# Variants of a minibinder against a Leptospiraceae PF09969 family protein

Target, a PF09969 family protein from Leptospiraceae: MERKLWTYQEARKILPIVKEITEKYYSYVSELAVQLRDKILPENEMENKEEEIRKLILEWSSKIQEFGIEVKGLWLIDFDNGNGYYCWHLGEEDLLYEHGYEEGFAGRKQIDKDQKDGEHQ

Starting minibinder: SDEENATFLSLYEAFLEMVTSIPAAFAAGATPKEFGVTLEELERMKLILHIFGRIVRRQRRKAAARRQ

In silico complex, binder last:
């Protein structure tokens, strides 16, 4: 399949929906993870909760990819823009970072919003 | 399924790399603002990474048992 290329404005437009999906899955996974950390559970109950986490993670990944967005790690998504990626990680309020194709999360830099906001009058 | 297992393992490996790269970047002088990750967020990511690893290990044990 041909990959989808995103403009900055397209990515920002979809981001609220993607963010809501991600926050929902994070909340469910985080709650289960805390229970597994804080409680001594029978092995079958631990395995059931771990399997639930696995299913939630796979569902999240699948839902994000349905938009044509690349999942580059848990709670980390990249919008291919033809020159690199606009990068969003859970907790960020807007699409604030970008990096090249050969760079990972550690190499990302802030987007200059003045260049990307498209109202030139 | 085998496809789901491969996808899950791929997500684990990427998440592991991401989570372990953050402390090194901080040591090199990057700030939480530059990464967009708070210290609290990092601690939660480490917890989830730990659980993620247990799930992968169980997945591998089940695959090995099927070979017997």
């Amino acid at each position: 399949m041909e990959r989808k290329l995103w403009t900055y404005q397209e990515a920002r437009k979809i981001l609220p929906i993607v963010k809501e999906i991600t926050e929902k899955y994070y909340s469910y996974v985080s709650e289960l993870a805390v229970q597994l950390r804080d409680k001594i559970l029978p092995e079958n109950e631990m395995e059931n909760k771990e399997e639930e986490i696995r299913k939630l993670i796979l569902e999240w990944s699948s839902k994000i990819q349905e938009f044509g967005i690349e999942v580059k790690g848990l709670w980390l998504i990249d919008f291919d823009n033809g020159n690199g990626y606009y990068c969003w990680h859970l907790g960020e309020e807007d699409l604030l970072y970008e990096h090249g194709y050969e760079e990972g999360f550690a190499g990302r830099k802030q987007i200059d919003k003045d260049q990307k906001d498209g109202e030139h009058q | 399924s085998d496809e789901e297992n491969a996808t899950f393992l791929s997500l684990y490996e990427a998440f592991l790399e991401m989570v372990t790269s953050i402390p090194a970047a901080f040591a090199a002088g990057a700030t939480p603002k530059e990464f967009g990750v708070t210290l609290e967020e990092l601690e939660r990511m480490k917890l989830i990474l730990h659980i993620f690893g247990r799930i992968v290990r169980r997945q591998r044990r089940k695959a090995a048992a099927r070979r017997q």

All structures and binding changes described here were predicted by computation, and none was measured.

## Lys33 to Leu and Phe35 to Trp

For the binder mutations Lys33 to Leu and Phe35 to Trp, predicted binding was unchanged relative to the start, which remained the current lead. The binder's loop lost backbone hydrogen bonds to target Tyr97 and Arg108, and the larger ring kept target Phe105 but not Ala106. These loop contacts apparently contributed little.

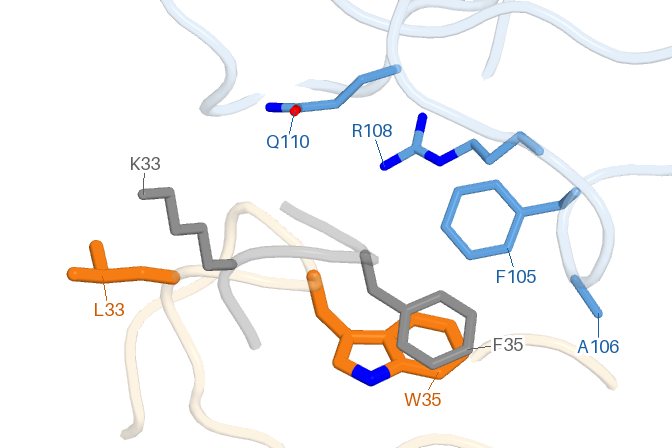
Lys33 to Leu and Phe35 to Trp, with old side chains gray, new ones orange, and target Phe105, Ala106, Arg108 and Gln110 blue. Dashes in these pictures mark polar contacts in a single prediction; the text goes by what most predictions agree on, which may be fewer bonds.

## Phe35 to Thr and Arg44 to Glu

Phe35 to Thr with Arg44 to Glu was predicted to be binding-neutral and was set aside. Thr35 kept the backbone hydrogen bond to target Arg108 but gave up the ring's packing. In the binder's second helix, Glu44 hydrogen-bonded to target Tyr26, whereas arginine had lain against that ring and bonded to target Ser30.

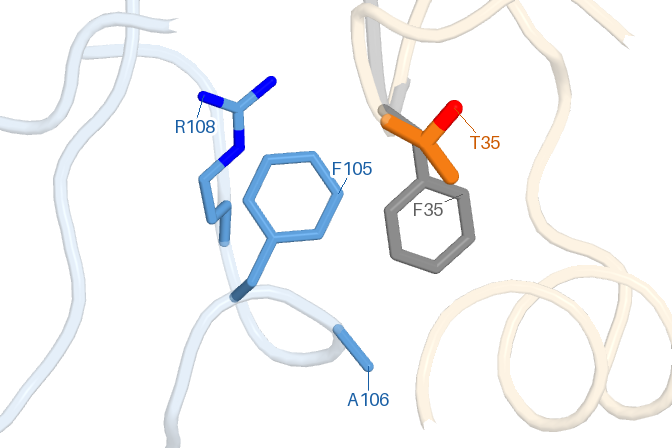
Phe35 to Thr beside target Phe105, Ala106 and Arg108.

## Phe8 to Leu

Phe8 to Leu, it would seem, left predicted affinity far higher, and this mutant became the current lead. Leu8, in the first helix, still met target Arg54 and Leu58 but no longer Ile57. Binder Phe15, Arg44 and Ile48 gained packing against target Trp75, Val34 and Ser30, respectively, while binder Asn5 and Gln59 lost hydrogen bonds to target Arg54. The smaller side chain may have let both helices settle more snugly.

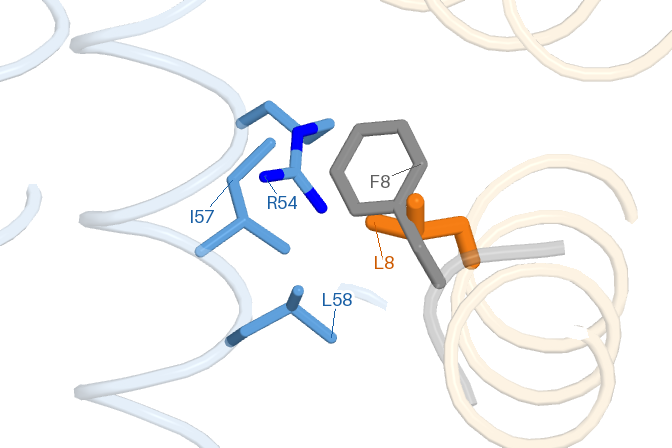
Phe8 to Leu beside target Arg54, Ile57 and Leu58.

## Met45 to Leu

With Met45 to Leu, the computed consequence was that binding held. Methionine in the second helix had only grazed target His89 and Leu90, and leucine lay just as lightly on target Tyr26 and Trp75. Methionine stayed.

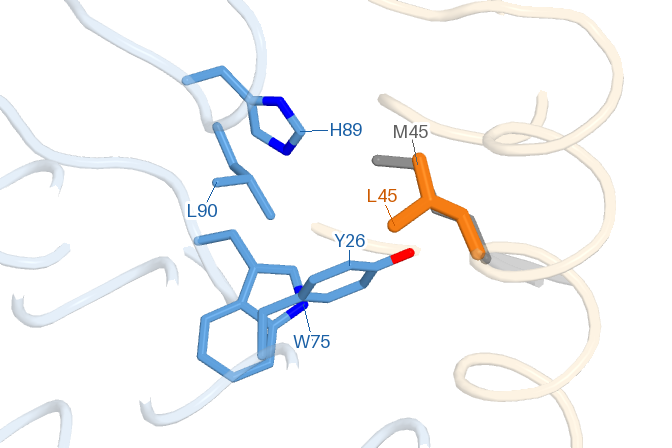
Met45 to Leu among target Tyr26, Trp75, His89 and Leu90.

## Ala14 to Gly and Phe35 to Thr

For Ala14 to Gly with Phe35 to Thr, predicted binding improved over the current lead, and both were carried forward. Gly14, like alanine, skimmed target Lys72 and Gly73, and it also brushed Leu76. Binder Phe35 had by now no stable partner, and threonine made only glancing contact with target His89 and Glu92.

Elsewhere, binder Leu11 and Met18 gained packing against target Val71 and Leu76, respectively. Removing a methyl group may have let the first helix approach more closely, but neither mutation was tested alone.

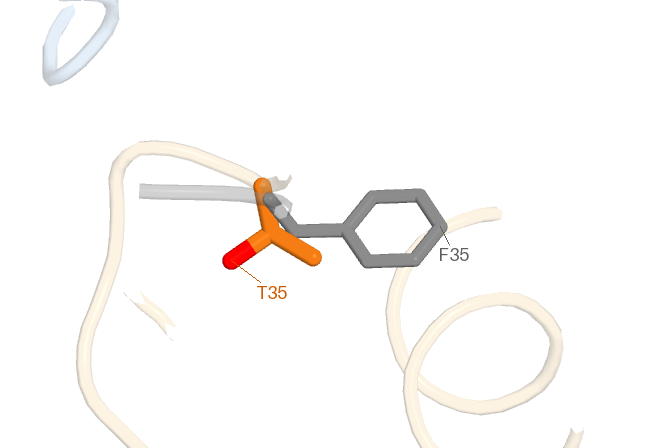
Phe35 to Thr, with no target residue near enough to draw.

## Glu4 to Lys and Ile48 to Thr

Glu4 to Lys with Ile48 to Thr was neutral for modelled binding and was not kept. Lys4 retained contact with target Leu58 but lost the salt bridge to target Arg54. Thr48 had only faint contacts where isoleucine had rested on target Tyr26, Val29 and Ser30. Binder Arg44 also lost packing, while binder Leu47 gained target Val34. The contacts did not explain why so much loss was tolerated.

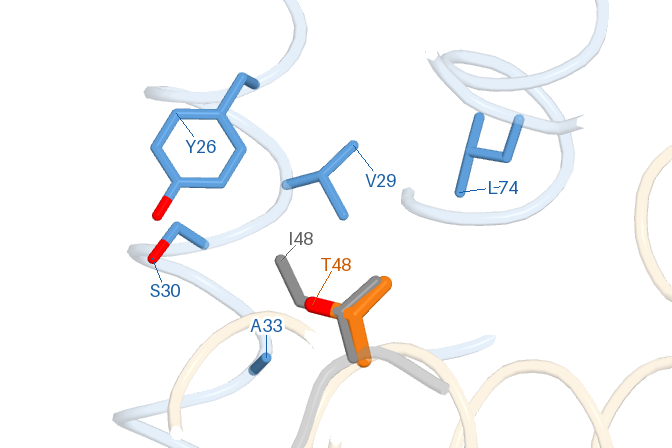
Ile48 to Thr among target Tyr26, Val29, Ser30, Ala33 and Leu74.

## Arg60 to Met

Arg60 to Met appeared to leave computed affinity where it was. Neither side chain, late in the second helix, engaged the target consistently, and arginine was retained.

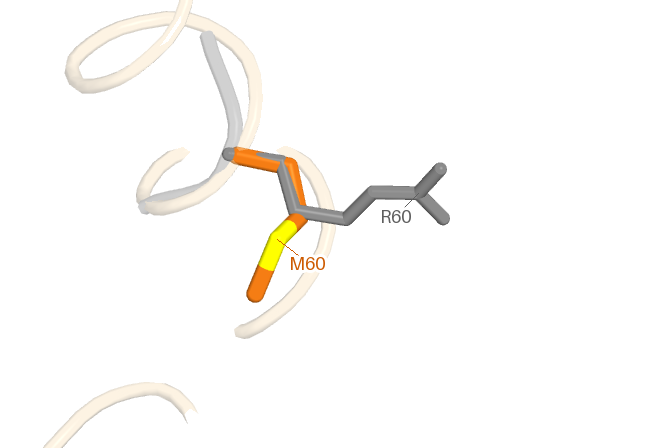
Arg60 to Met, with no target residue in drawing range.

## Leu11 to Ala and Glu17 to Met

Next came Leu11 to Ala with Glu17 to Met: predicted binding held, and neither was adopted. Ala11 lost packing against target Val71 and Gly73 but preserved the main-chain hydrogen bond with target Leu74, which needs no particular side chain. Met17 let go of target Phe105 and Ala106. Binder Leu8 reached target Ile57, perhaps compensating.

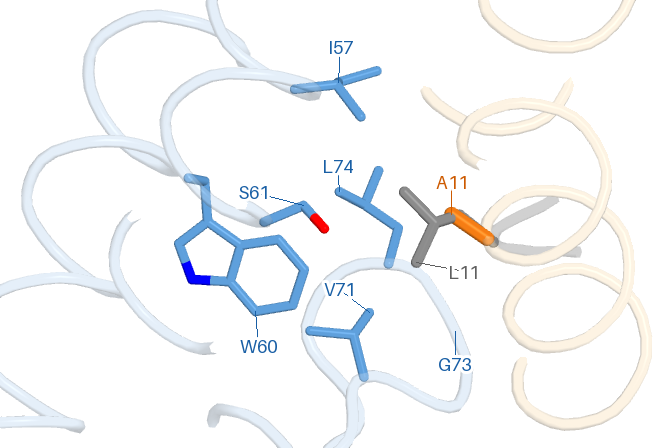
Leu11 to Ala near target Val71, Gly73 and Leu74.

## Glu41 to Met

For Glu41 to Met, the prediction was no change from the current lead. Methionine settled against target Leu90 and Gly91, whereas glutamate had merely brushed target Tyr26. The added nonpolar contact brought no evident benefit, and Glu41 stayed.

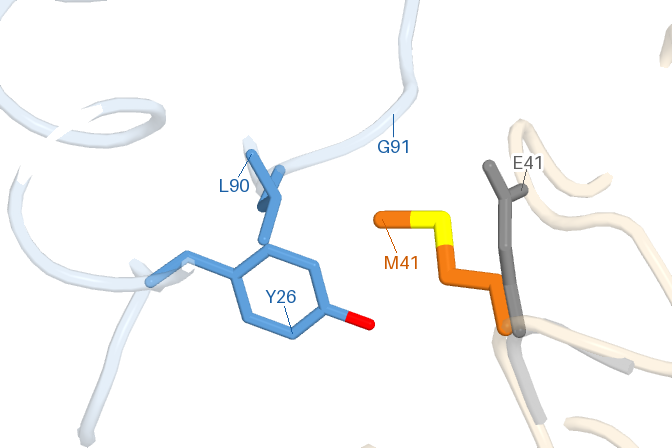
Glu41 to Met beside target Tyr26, Leu90 and Gly91.

## Pro23 to Ala

Pro23 to Ala was a predicted gain for binding and joined the current lead. Neither residue had a lasting target contact, so the interface offered no explanation. Proline lacks the amide hydrogen used in helical hydrogen bonding, and alanine may have steadied the binder's first helix.

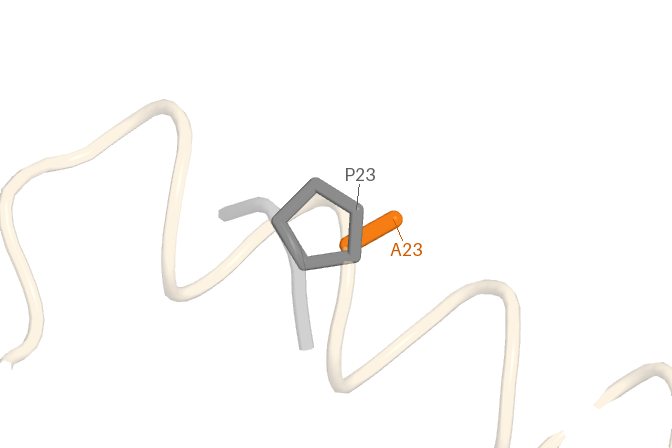
Pro23 to Ala, with no target residue close enough to show.

## Leu11 to Phe

Leu11 to Phe seemed to leave modelled affinity as before and was dropped. The ring kept leucine's contacts with target Val71, Gly73 and Leu74 and added Ser61, while binder Thr7 lost target Leu58. Together with the alanine mutant, this suggested a position tolerant of size.

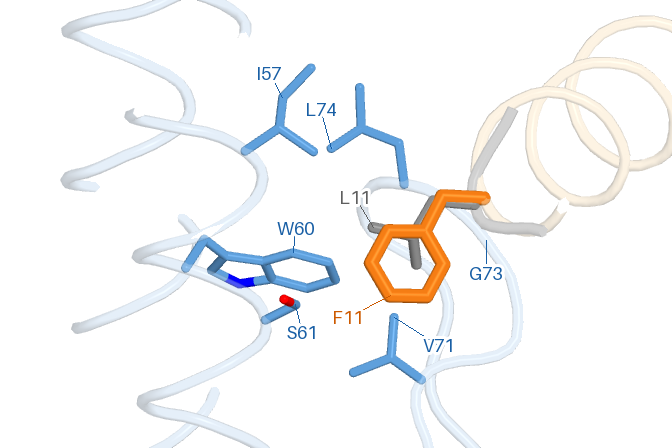
Leu11 to Phe near target Ser61, Val71, Gly73 and Leu74.

## Ile51 to Trp

In the case of Ile51 to Trp, binding was expected to hold. Tryptophan kept target Ala33 and Leu36 and extended to Glu50, and binder Leu47 gained target Val34. Isoleucine probably covered this nonpolar patch adequately already, and it remained.

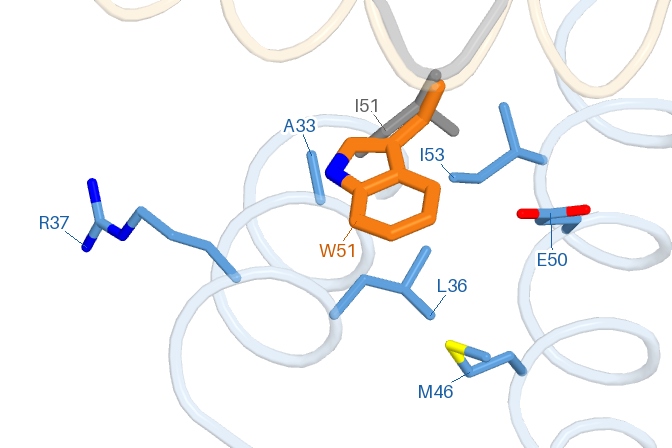
Ile51 to Trp near target Ala33, Leu36 and Glu50.

## Glu17 to Leu

With Glu17 to Leu, computed binding matched that of the current lead, which was kept. Leucine, like methionine earlier, failed to maintain glutamate's packing against target Phe105, suggesting that this contact was dispensable.

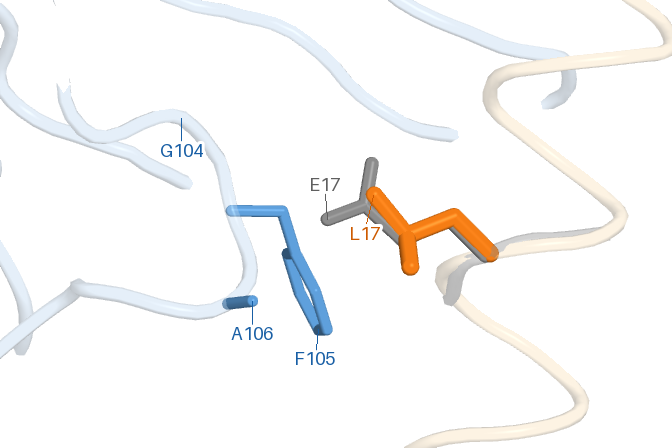
Glu17 to Leu beside target Gly104, Phe105 and Ala106.

## Ile55 to Asn and Gln59 to Lys

Ile55 to Asn with Gln59 to Lys was a predicted loss for binding and was discarded. Isoleucine had lain across target Glu50, Ile53 and Arg54; asparagine kept only Arg54, adding a hydrogen bond to it. Lys59 rested on that same arginine, as glutamine had, but brought a positive charge close to it.

New packing by binder Leu8 and Leu47 against target Ile57 and Val34 did not make up the difference. Lost nonpolar cover, charge repulsion or both could have been responsible.

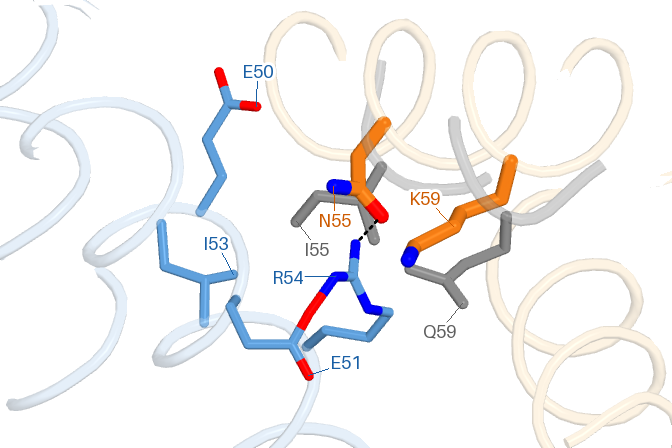
Ile55 to Asn and Gln59 to Lys beside target Glu50, Glu51, Ile53 and Arg54.

## Leu16 to Lys and Phe52 to Leu

Leu16 to Lys with Phe52 to Leu, it would seem, left predicted affinity unmoved, and neither was retained. Position 16 had no regular target partner in either form. Leu52 kept target Ile57 but lost the ring's reach to target Leu74, so a smaller hydrophobic residue apparently sufficed.

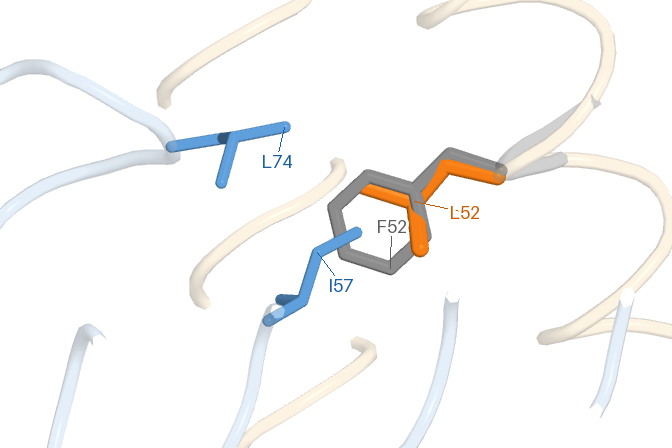
Phe52 to Leu beside target Ile57 and Leu74.

## Arg44 to Ile

As for Arg44 to Ile, modelled binding held, and arginine stayed. Isoleucine kept target Tyr26 but gave up Val34 and Ser30, including the hydrogen bond to the serine. Removing a positive charge near target Arg37 may have offset this, as may binder Leu47 taking over contact with Val34.

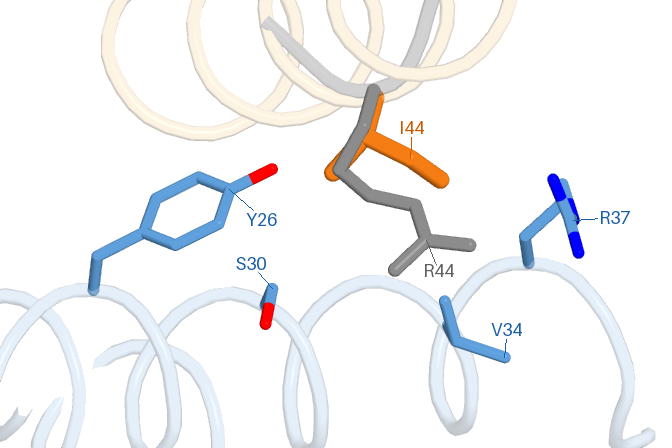
Arg44 to Ile among target Tyr26, Ser30, Val34 and Arg37.

## Arg44 to Lys and Arg54 to Val

For binder Arg44 to Lys with Arg54 to Val, predicted binding was level with the current lead, which stood. Lys44 packed only against target Ser30, a contact that binder Ile48 lost, and binder Leu47 again picked up target Val34. Val54 forfeited a salt bridge to target Glu50, perhaps cheaply because binder Arg58 also paired with that glutamate.

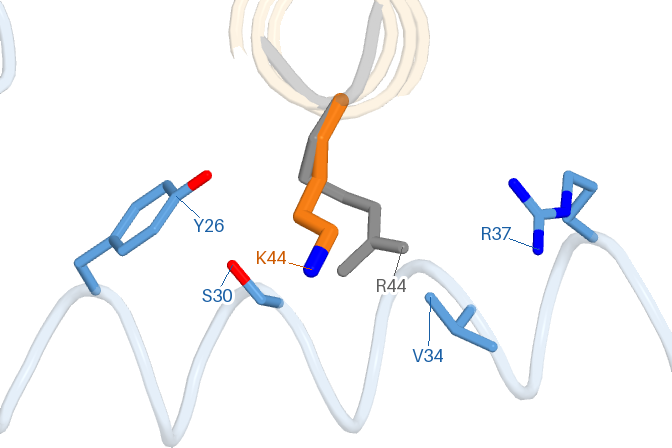
Arg44 to Lys among target Tyr26, Ser30, Val34 and Arg37.

## Glu34 to His

Glu34 to His was computed to be binding-neutral and was not taken forward. In the loop, a fleeting contact with target Tyr97 became a backbone hydrogen bond. Binder Glu17 also bonded to the backbone of target Phe105, while binder Met45 lost target Leu90.

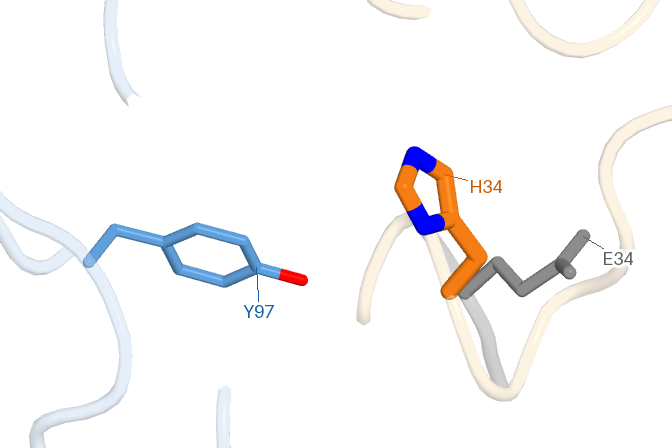
Glu34 to His beside target Tyr97.

## What the predictions favored

The best design combined Phe8 to Leu, Ala14 to Gly, Pro23 to Ala and Phe35 to Thr. It was predicted to bind far better than the start, with a confidently modelled interface.

Final sequence: SDEENATLLSLYEGFLEMVTSIAAAFAAGATPKETGVTLEELERMKLILHIFGRIVRRQRRKAAARRQ

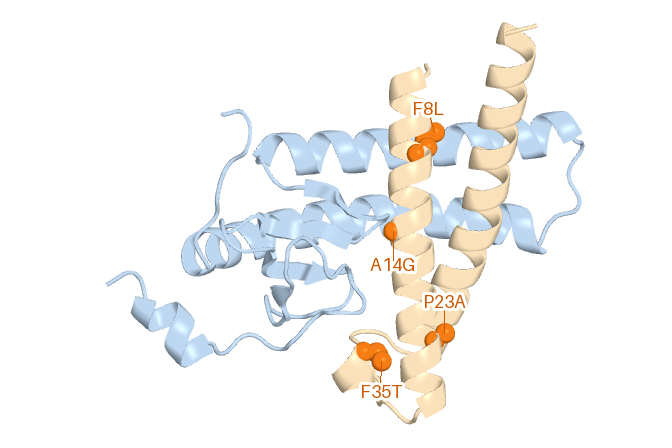
The final complex, with the target pale blue, the binder pale orange and side chains that differ from the start as orange spheres.

The predictions favored a largely nonpolar face built from both binder helices. On the first, the clearest preference was for leucine over phenylalanine at position 8, against target Arg54 and Leu58. Binder Phe15 covered target Leu74 and Trp75, and binder Met18 met target Leu76, His89 and Phe105, though neither was varied. Position 11 kept its main-chain bond to target Leu74 with small and large side chains alike. Alanine was preferred to proline at 23, and Gly14 and Thr35 were favored as a pair.

On the second helix, hydrophobic residues at 47, 48, 51, 52 and 55 lined the target's helices, with latitude at 48, 51 and 52, while position 44 accepted either charge or none. Extra bulk at 11 or 51 and added contacts at 34 or 41 brought no predicted gain. The combination to avoid was a polar residue at 55 with a positive charge at 59: beside target Arg54, the predictions favored nonpolar Ile55 and neutral Gln59.